Edits to a nanobody against the flagellar secretion chaperone FliS

Target, FliS from Gammaproteobacteria: MNLALKKQFIKQYSDNYVETAVSEATPHKLVEMLYDAATRNIKLAKVFIQQGNNEKKSEHINKALAIINALRAGVDMDKGGEVAGNLFDLYDYCYRRLFEASLKNDTEVLDEILSHITSVSEAWKDMPENYRRASKAQIDQMSA

Starting nanobody, numbered sequentially along the chain: EVQLVESGGGLVQAGGSLRLSCVASGITLDSDLSAWYRQPPGNERDWVATILDDETYDADSVKGRFTVSRDNAKNTLYLQMNSLEPEDTATYYCWDEDARIWGQGTLVTVSS

Computed backbone of the complex, before any changes:
Amino acid sequence: MNLALKKQFIKQYSDNYVETAVSEATPHKLVEMLYDAATRNIKLAKVFIQQGNNEKKSEHINKALAIINALRAGVDMDKGGEVAGNLFDLYDYCYRRLFEASLKNDTEVLDEILSHITSVSEAWKDMPENYRRASKAQIDQMSA
Amino acid sequence: EVQLVESGGGLVQAGGSLRLSCVASGITLDSDLSAWYRQPPGNERDWVATILDDETYDADSVKGRFTVSRDNAKNTLYLQMNSLEPEDTATYYCWDEDARIWGQGTLVTVSS
């Protein structure tokens, strides 16, 4: 693998990295931080569309896509029942629509995606204290 | 209940200045994306300026003349408009991203 291909592969991997390695946050806090980061990046993408700055828009869209993909990958479909299926479908929808909105610079679709993520984020933040400190396995059990 | 109430519009001569205010109730503006839009007579609503955290972003048509700011203690978004031109005549609207609501608008008329 030549040096140019190596750099491209490393850059692709690092571009998929989100601030998921924030110290020893609980699973609940980690997901909360992912929702906050996703919405912030989508809001910035809207601003850069309005300014006509396609480079900065794409940067923030790609960060939001990586975050939504991490959220989707974290859904336990084997144990999560209907709630897990609904979450997976929501993340899958948001991912596809976000990609489409970026191609068309469609801020109305970005607003729709923001609405969905904000709704899920608020529901996540409203969990009782014992659920907010629960492990991933415990959360998966409560969803079943 | 969440509301945004704009004020400060009026009639002003070209070259003049106005400061618009948008007072929020039911929500806190301090860490949210807030924006000003305007709708000229017979035209569609256009983006004017945005504030997110401490960063501001302006449309090219108003750059250097309009300044968006936020006073968190008063829960108020401002638009300082300087060097006004007749083309700035419009109804100005406040927008809050998290609440996804508009204010009622305040009319600015710039005469030649």
């Amino acid at each position: 693998m030549n040096l140019a291909l190596k750099k491209q592969f490393i850059k692709q991997y690092s571009d998929n990295y989100v601030e998921t390695a924030v110290s020893e946050a609980t699973p609940h806090k980690l997901v909360e931080m992912l929702y906050d980061a996703a919405t912030r990046n989508i809001k910035l993408a809207k601003v850069f569309i309005q300014q006509g700055n396609n480079e900065k828009k794409s940067e923030h869209i790609n960060k939001a896509l990586a975050i939504i993909n991490a959220l989707r990958a974290g859904v336990d479909m084997d144990k999560g029942g209907e709630v897990a299926g609904n979450l997976f479908d929501l993340y899958d929808y948001c991912y596809r629509r976000l990609f489409e909105a970026s191609l068309k610079n469609d801020t109305e679709v970005l607003d729709e995606i923001l609405s969905h993520i904000t709704s899920v984020s608020e529901a996540w933040k409203d969990m009782p204290e014992n659920y907010r400190r629960a492990s991933k396995a415990q959360i998966d059990q409560m969803s079943a | 209940e969440v509301q945004l109430v704009e004020s400060g519009g009026g009639l002003v001569q070209a070259g003049g200045s106005l400061r618009l205010s948008c007072v929020a109730s039911g929500i806190t503006l301090d860490s949210d994306l807030s924006a000003w839009y305007r709708q000229p007579p017979g035209n569609e609503r256009d983006w004017v300026a945005t504030i997110l955290d401490d960063e501001t972003y302006d449309a090219d048509s108003v750059k250097g003349r309009f300044t968006v700011s936020r006073d968190n203690a008063k829960n108020t978004l401002y638009l300082q408009m300087n060097s006004l031109e007749p083309e700035d005549t419009a109804t100005y609207y406040c927008w809050d991203e998290d609440a996804r609501i508009w204010g009622q608008g305040t009319l600015v008329t710039v005469s030649s």

All structures and binding outcomes described here were predicted by computer, and none was measured.

The first candidate changed Thr56 to Lys and Tyr57 to Ile in the nanobody's CDR2 loop, and Glu97 to Asp in CDR3. Predicted affinity rose, and this became the working design. Ile57 covered the target's Val47, Phe48 and Gln51 as tyrosine had, while position 56 made no steady contact before or after. The shorter Asp97 kept the salt bridge to target Lys46 and stayed near the like-charged Asp111, but no longer lay against Lys43 or Leu114. Elsewhere, binder Leu33 gained contact with target Val47 and binder Glu55 with Leu44, while binder Asp32 lost its bridge to Lys43. The added nonpolar contact may explain the gain, though no single edit could be credited.

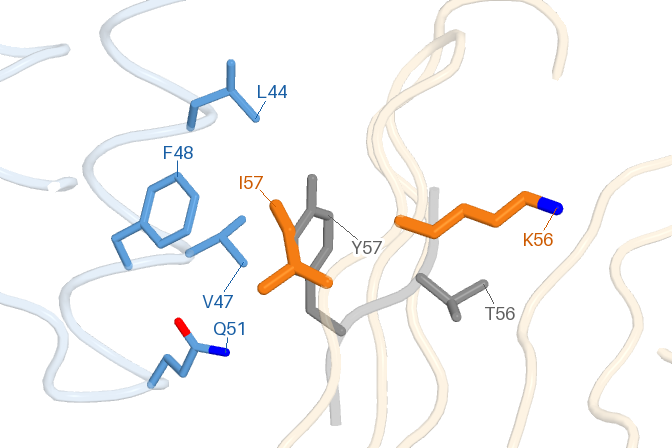
Tyr57 to Ile and Thr56 to Lys with target Leu44, Val47, Phe48 and Gln51; old side chains are gray, new ones orange and target residues blue. Here and below, any dashes link polar atoms that lie close in one sampled model; the discussion ignores those that don't recur across predictions.

Asp97 to Val and Asp98 to Ser, both in CDR3, were together expected to hurt greatly. The aspartates had formed salt bridges with target Lys46 and Lys43, respectively. Neither replacement carries a charge, which plausibly explains why no reliable binding arrangement emerged.

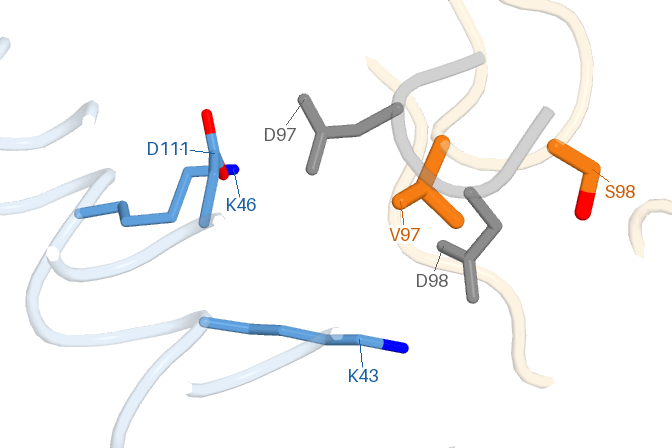
Asp97 to Val and Asp98 to Ser, overlaid on the earlier pose, with target Lys43, Lys46 and Asp111.

With Ser31 to Phe in CDR1 and Asp58 to Asn in CDR2, the next candidate came out far behind in the prediction and could not be placed with confidence. Ser31 had only grazed target Lys43, and Asp58 had made a backbone hydrogen bond with target Gln51, which asparagine could also form. These contacts did not account for so large a loss.

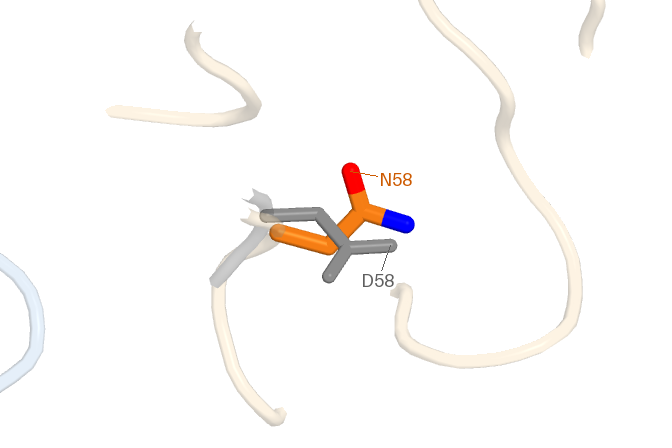
Asp58 to Asn, overlaid on the earlier pose, with no target residue near enough to be drawn.

Changing Asp98 to Glu and Arg100 to Tyr in CDR3 was expected to reduce affinity sharply, leaving the binding mode uncertain. Asp98 had paired with target Lys43, and Arg100 with target Asp111. Glutamate preserves the charge at a longer reach, but tyrosine cannot form a salt bridge, so one or both pairs may have been disrupted.

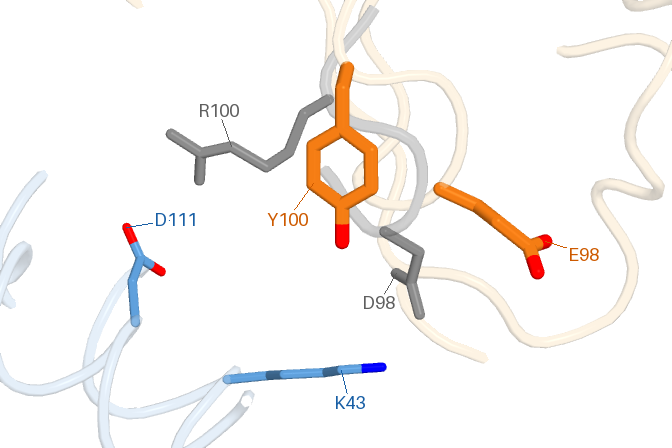
Arg100 to Tyr and Asp98 to Glu, overlaid on the earlier pose, with target Lys43 and Asp111.

Two CDR2 edits, Asp53 to Pro and Glu55 to Asp, made predicted affinity fall steeply, and no dependable complex resulted. Asp53 had bridged to target Arg40, and Glu55 had rested against target Leu44. Proline removes the charge and constrains the backbone, while aspartate offers leucine less hydrocarbon to touch. Either could have contributed.

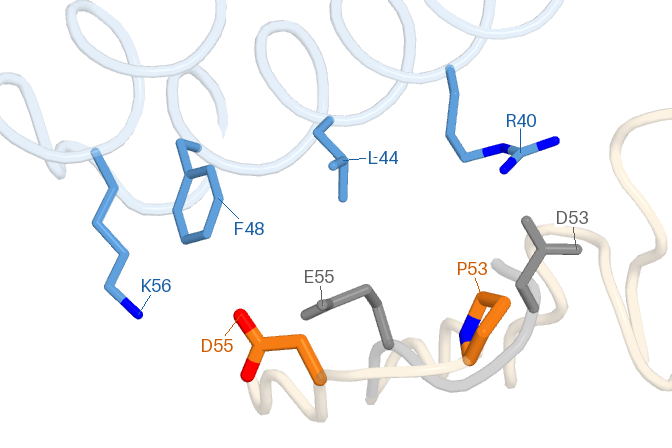
Glu55 to Asp and Asp53 to Pro with target Arg40, Leu44, Phe48 and Lys56.

Glu55 to Tyr, combined with Asp97 to Pro, fell far behind in the prediction, with no trustworthy pose. Tyrosine put a bulky ring at the position facing target Leu44. Proline removed the acid that had paired with target Lys46 and may also have distorted CDR3.

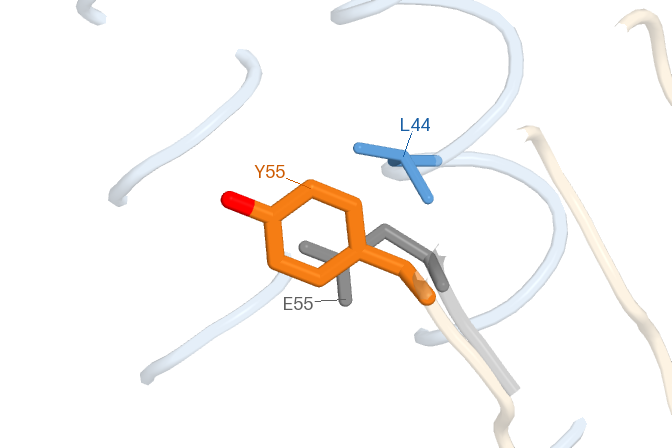
Glu55 to Tyr, overlaid on the earlier pose, with target Leu44.

A candidate carrying Ile57 to Phe, Asp58 to Met and Arg100 to Asp was expected to hurt binding severely, and its placement was unresolved. The first two edits altered the CDR2 stretch that met target Val47, Phe48 and Gln51. The third set a negative charge where arginine had paired with target Asp111. Repulsion there was a likely factor, especially as the starting design had accommodated a ring at position 57.

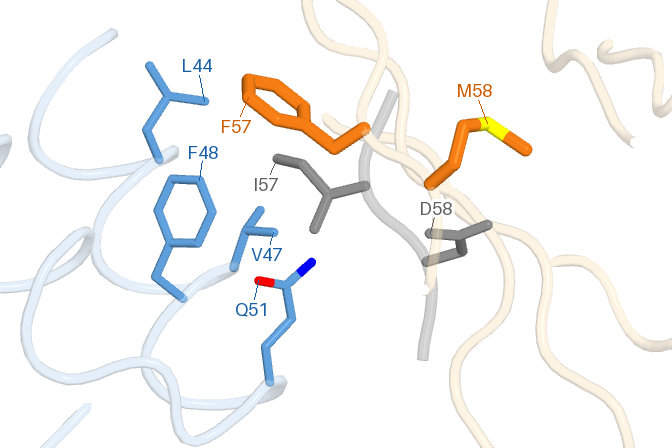
Ile57 to Phe and Asp58 to Met with target Leu44, Val47, Phe48 and Gln51.

Predicted affinity dropped heavily with Leu52 to Phe, Asp53 to Ser and Asp58 to Phe, all in CDR2. Leu52 had lain against target Lys43 and Leu44, Asp53 had paired with Arg40, and Asp58 had hydrogen-bonded with Gln51. No convincing complex was found, perhaps because the loop lost a salt bridge while taking on two large rings.

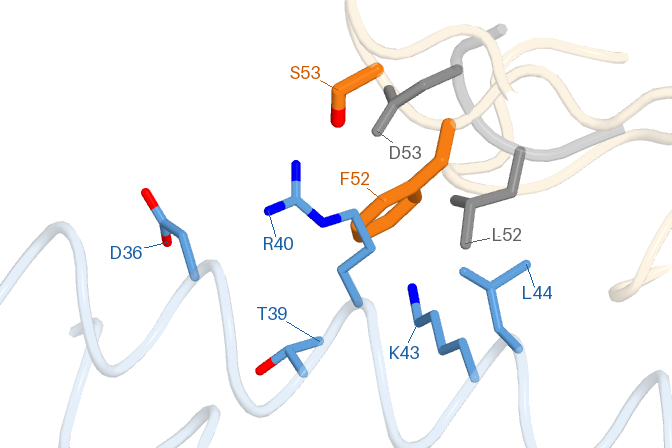
Leu52 to Phe and Asp53 to Ser with target Asp36, Thr39, Arg40, Lys43 and Leu44.

Leu33 to Lys in CDR1, with Asp97 to Lys and Asp98 to Ser, came out behind in the prediction. The nanobody adopted a different pose. Leu33 had covered target Lys43 and Val47, but Lys33 only brushed Gln50. Lys97 touched that glutamine and hydrogen-bonded to its backbone, and Ser98 had no lasting partner. The bridges to target Lys46 and Lys43 were gone, and the added positive charges were probably repelled by those lysines.

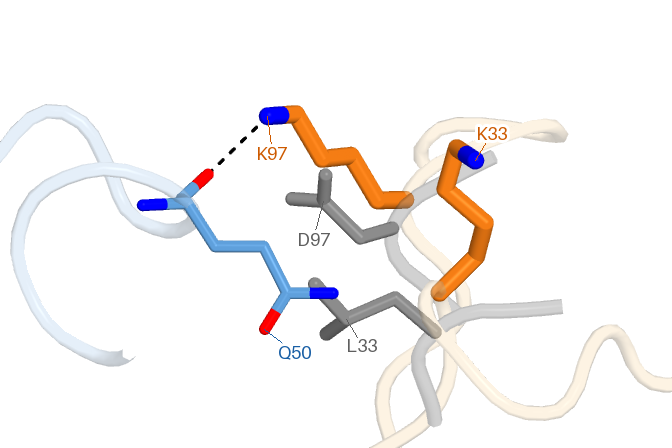
Asp97 to Lys and Leu33 to Lys with target Gln50, the old binder overlaid on the new pose.

The CDR2 edits Thr50 to Val and Asp58 to Glu were expected to reduce affinity greatly, and gave no credible pose. Thr50 had sat against target Val47, a contact that the similarly sized valine should suit, and glutamate could in principle keep the backbone bond with target Gln51. The cause of the loss was unclear.

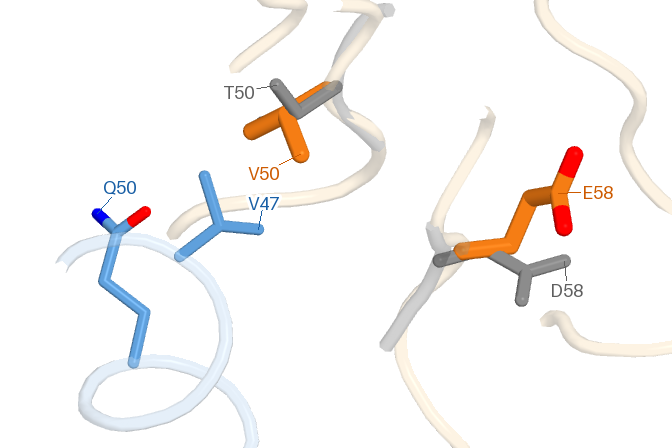
Thr50 to Val and Asp58 to Glu, overlaid on the earlier pose, with target Val47 and Gln50.

For Leu52 to Gln with Asp97 to Asn, predicted affinity fell far below that of the working design, and the orientation was uncertain. Glutamine brought a polar group to the site against target Lys43 and Leu44. Asparagine kept the shape of Asp97 but not its charge, so a nonpolar contact and the bridge to target Lys46 may both have suffered.

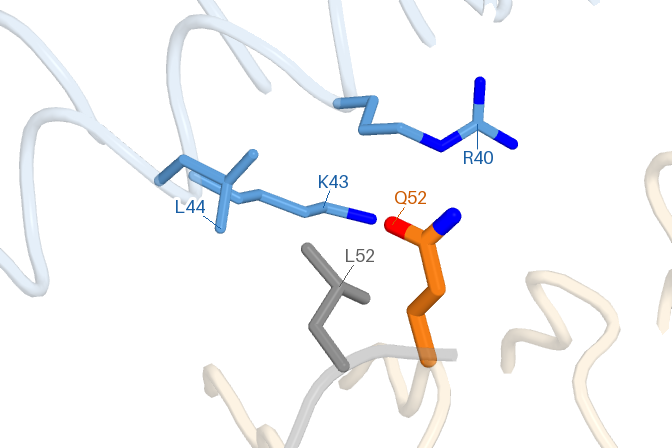
Leu52 to Gln with target Arg40, Lys43 and Leu44.

Thr50 to Ile, Leu52 to Ile and Asp58 to Gln left the candidate far behind in the prediction, without a reliable complex. These CDR2 positions had met target Val47, the Lys43 and Leu44 pair, and Gln51, respectively. The isoleucines suit nonpolar partners chemically, so their shape or the change at 58 may have been responsible.

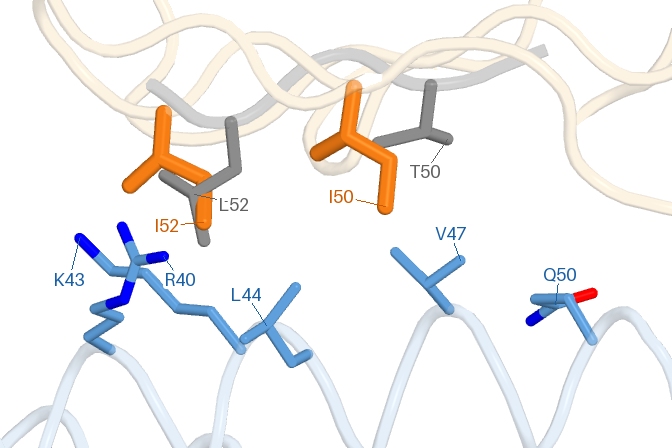
Leu52 to Ile and Thr50 to Ile with target Arg40, Lys43, Leu44, Val47 and Gln50.

Ile57 to Trp, together with a reversion of Asp97 to Glu, was expected to hurt. Tryptophan kept contact with target Val47 and Gln51 but exchanged Phe48 for Leu44. Glu97 retained the Lys46 bridge, stayed near Asp111 and touched Lys43 again. Binder Asp32 regained its bridge to Lys43 and binder Leu52 reached Arg40, but the contacts of Leu33 with Val47 and Glu55 with Leu44 disappeared. This reversed much of the first candidate's contact change, suggesting that those two contacts mattered more than the Asp32 bridge.

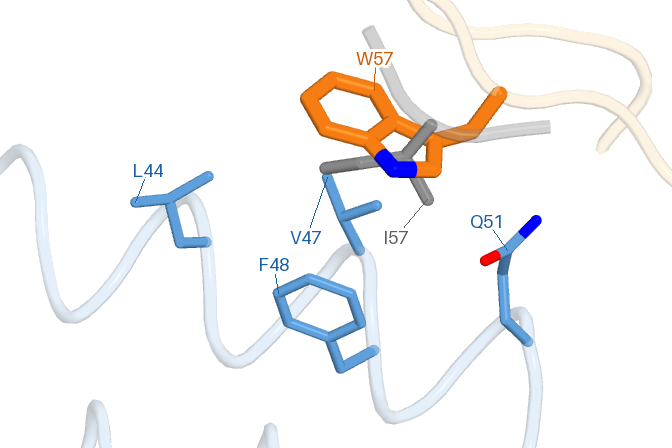
Ile57 to Trp with target Leu44, Val47, Phe48 and Gln51.

Leu33 to Met and Arg100 to Leu brought a large fall in predicted affinity and no well-supported pose. Methionine is a fairly conservative replacement for the leucine on target Lys43 and Val47. Leu100, however, could not pair with target Asp111, making it the likelier cause.

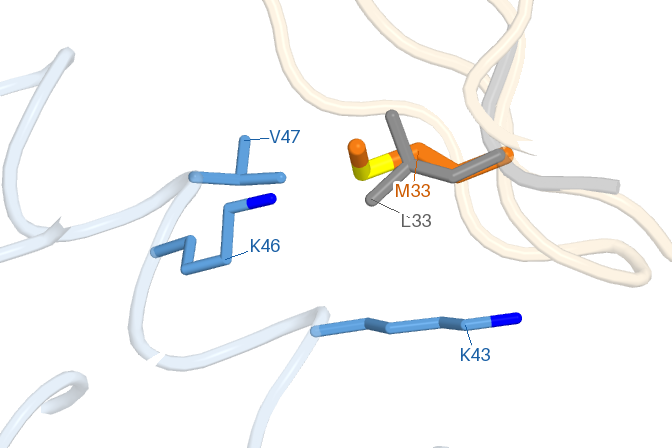
Leu33 to Met, overlaid on the earlier pose, with target Lys43, Lys46 and Val47.

Ser31 to Met, Leu33 to Asp and Thr50 to Ile were expected to weaken binding greatly, and the nanobody could not be positioned reliably. Ser31 had scarcely met the target, whereas Leu33 and Thr50 had both contacted target Val47. Aspartate might attract target Lys43, but it is a poor neighbor for valine, and the larger Ile50 may have crowded the same spot.

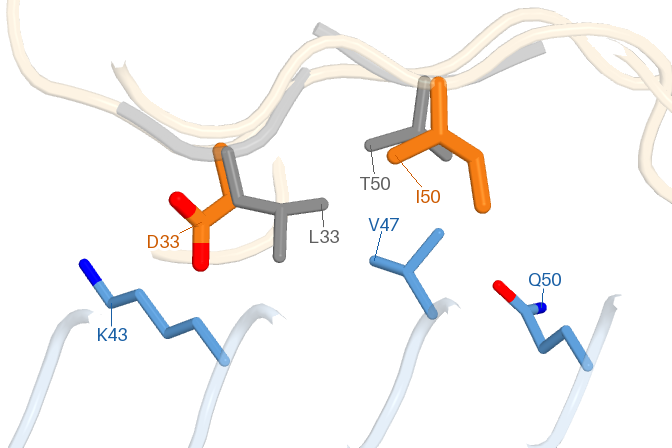
Leu33 to Asp and Thr50 to Ile, overlaid on the earlier pose, with target Lys43, Val47 and Gln50.

Ser34 to Leu in CDR1 and Arg100 to Lys in CDR3 were expected to enhance affinity, and both entered the working design. Position 34 had no steady target contact in either form. Lys100 preserved arginine's salt bridge with target Asp111, although it came near the like-charged Lys46. The contacts did not explain the gain; Leu34 may have acted indirectly on the nanobody's own structure.

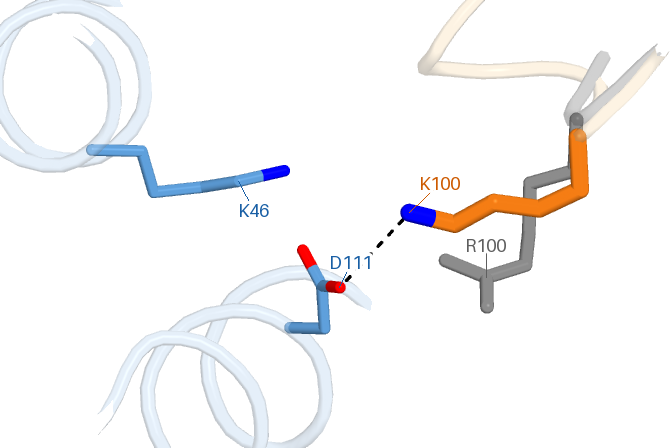
Arg100 to Lys with target Lys46 and Asp111.

That candidate was the best overall, carrying Leu34, Lys56, Ile57, Asp97 and Lys100. It came out far ahead of the starting nanobody in the prediction, though its modelled interface was only moderately certain.

Final nanobody: EVQLVESGGGLVQAGGSLRLSCVASGITLDSDLLAWYRQPPGNERDWVATILDDEKIDADSVKGRFTVSRDNAKNTLYLQMNSLEPEDTATYYCWDDDAKIWGQGTLVTVSS

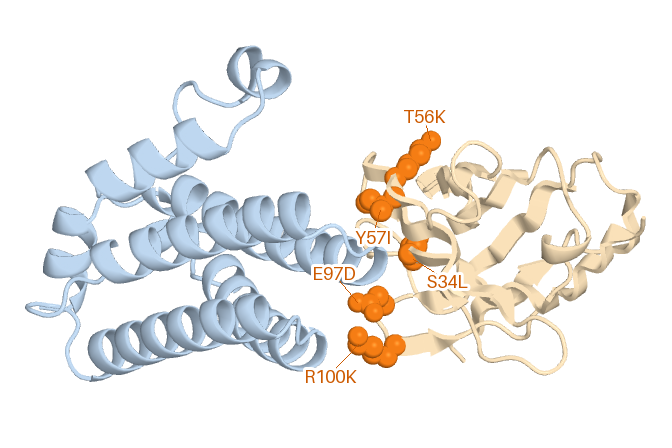
The final complex, with the target pale blue, the binder pale orange and side chains that differ from the start as orange spheres.

On this helical surface of FliS, the predictions favored a nonpolar center bordered by complementary charges. Binder Leu33, Thr50, Leu52, Glu55 and Ile57 covered target Lys43, Leu44, Val47 and Phe48 with small to medium side chains. Binder framework residues Tyr37 and Trp47, never edited, met target Gln50, with the tryptophan also touching Val47 and Gln51. Acids were favored at binder positions 53, 97 and 98, facing target Arg40, Lys46 and Lys43, as was a basic residue at 100, facing Asp111.

The predictions argued against removing or reversing those charges, placing a charge at binder position 33, or adding bulk to the CDR2 contacts. Every candidate that replaced binder Asp58 also fared far worse, for reasons its backbone bond did not explain. Because edits always came in groups, these preferences for individual positions remain inferences.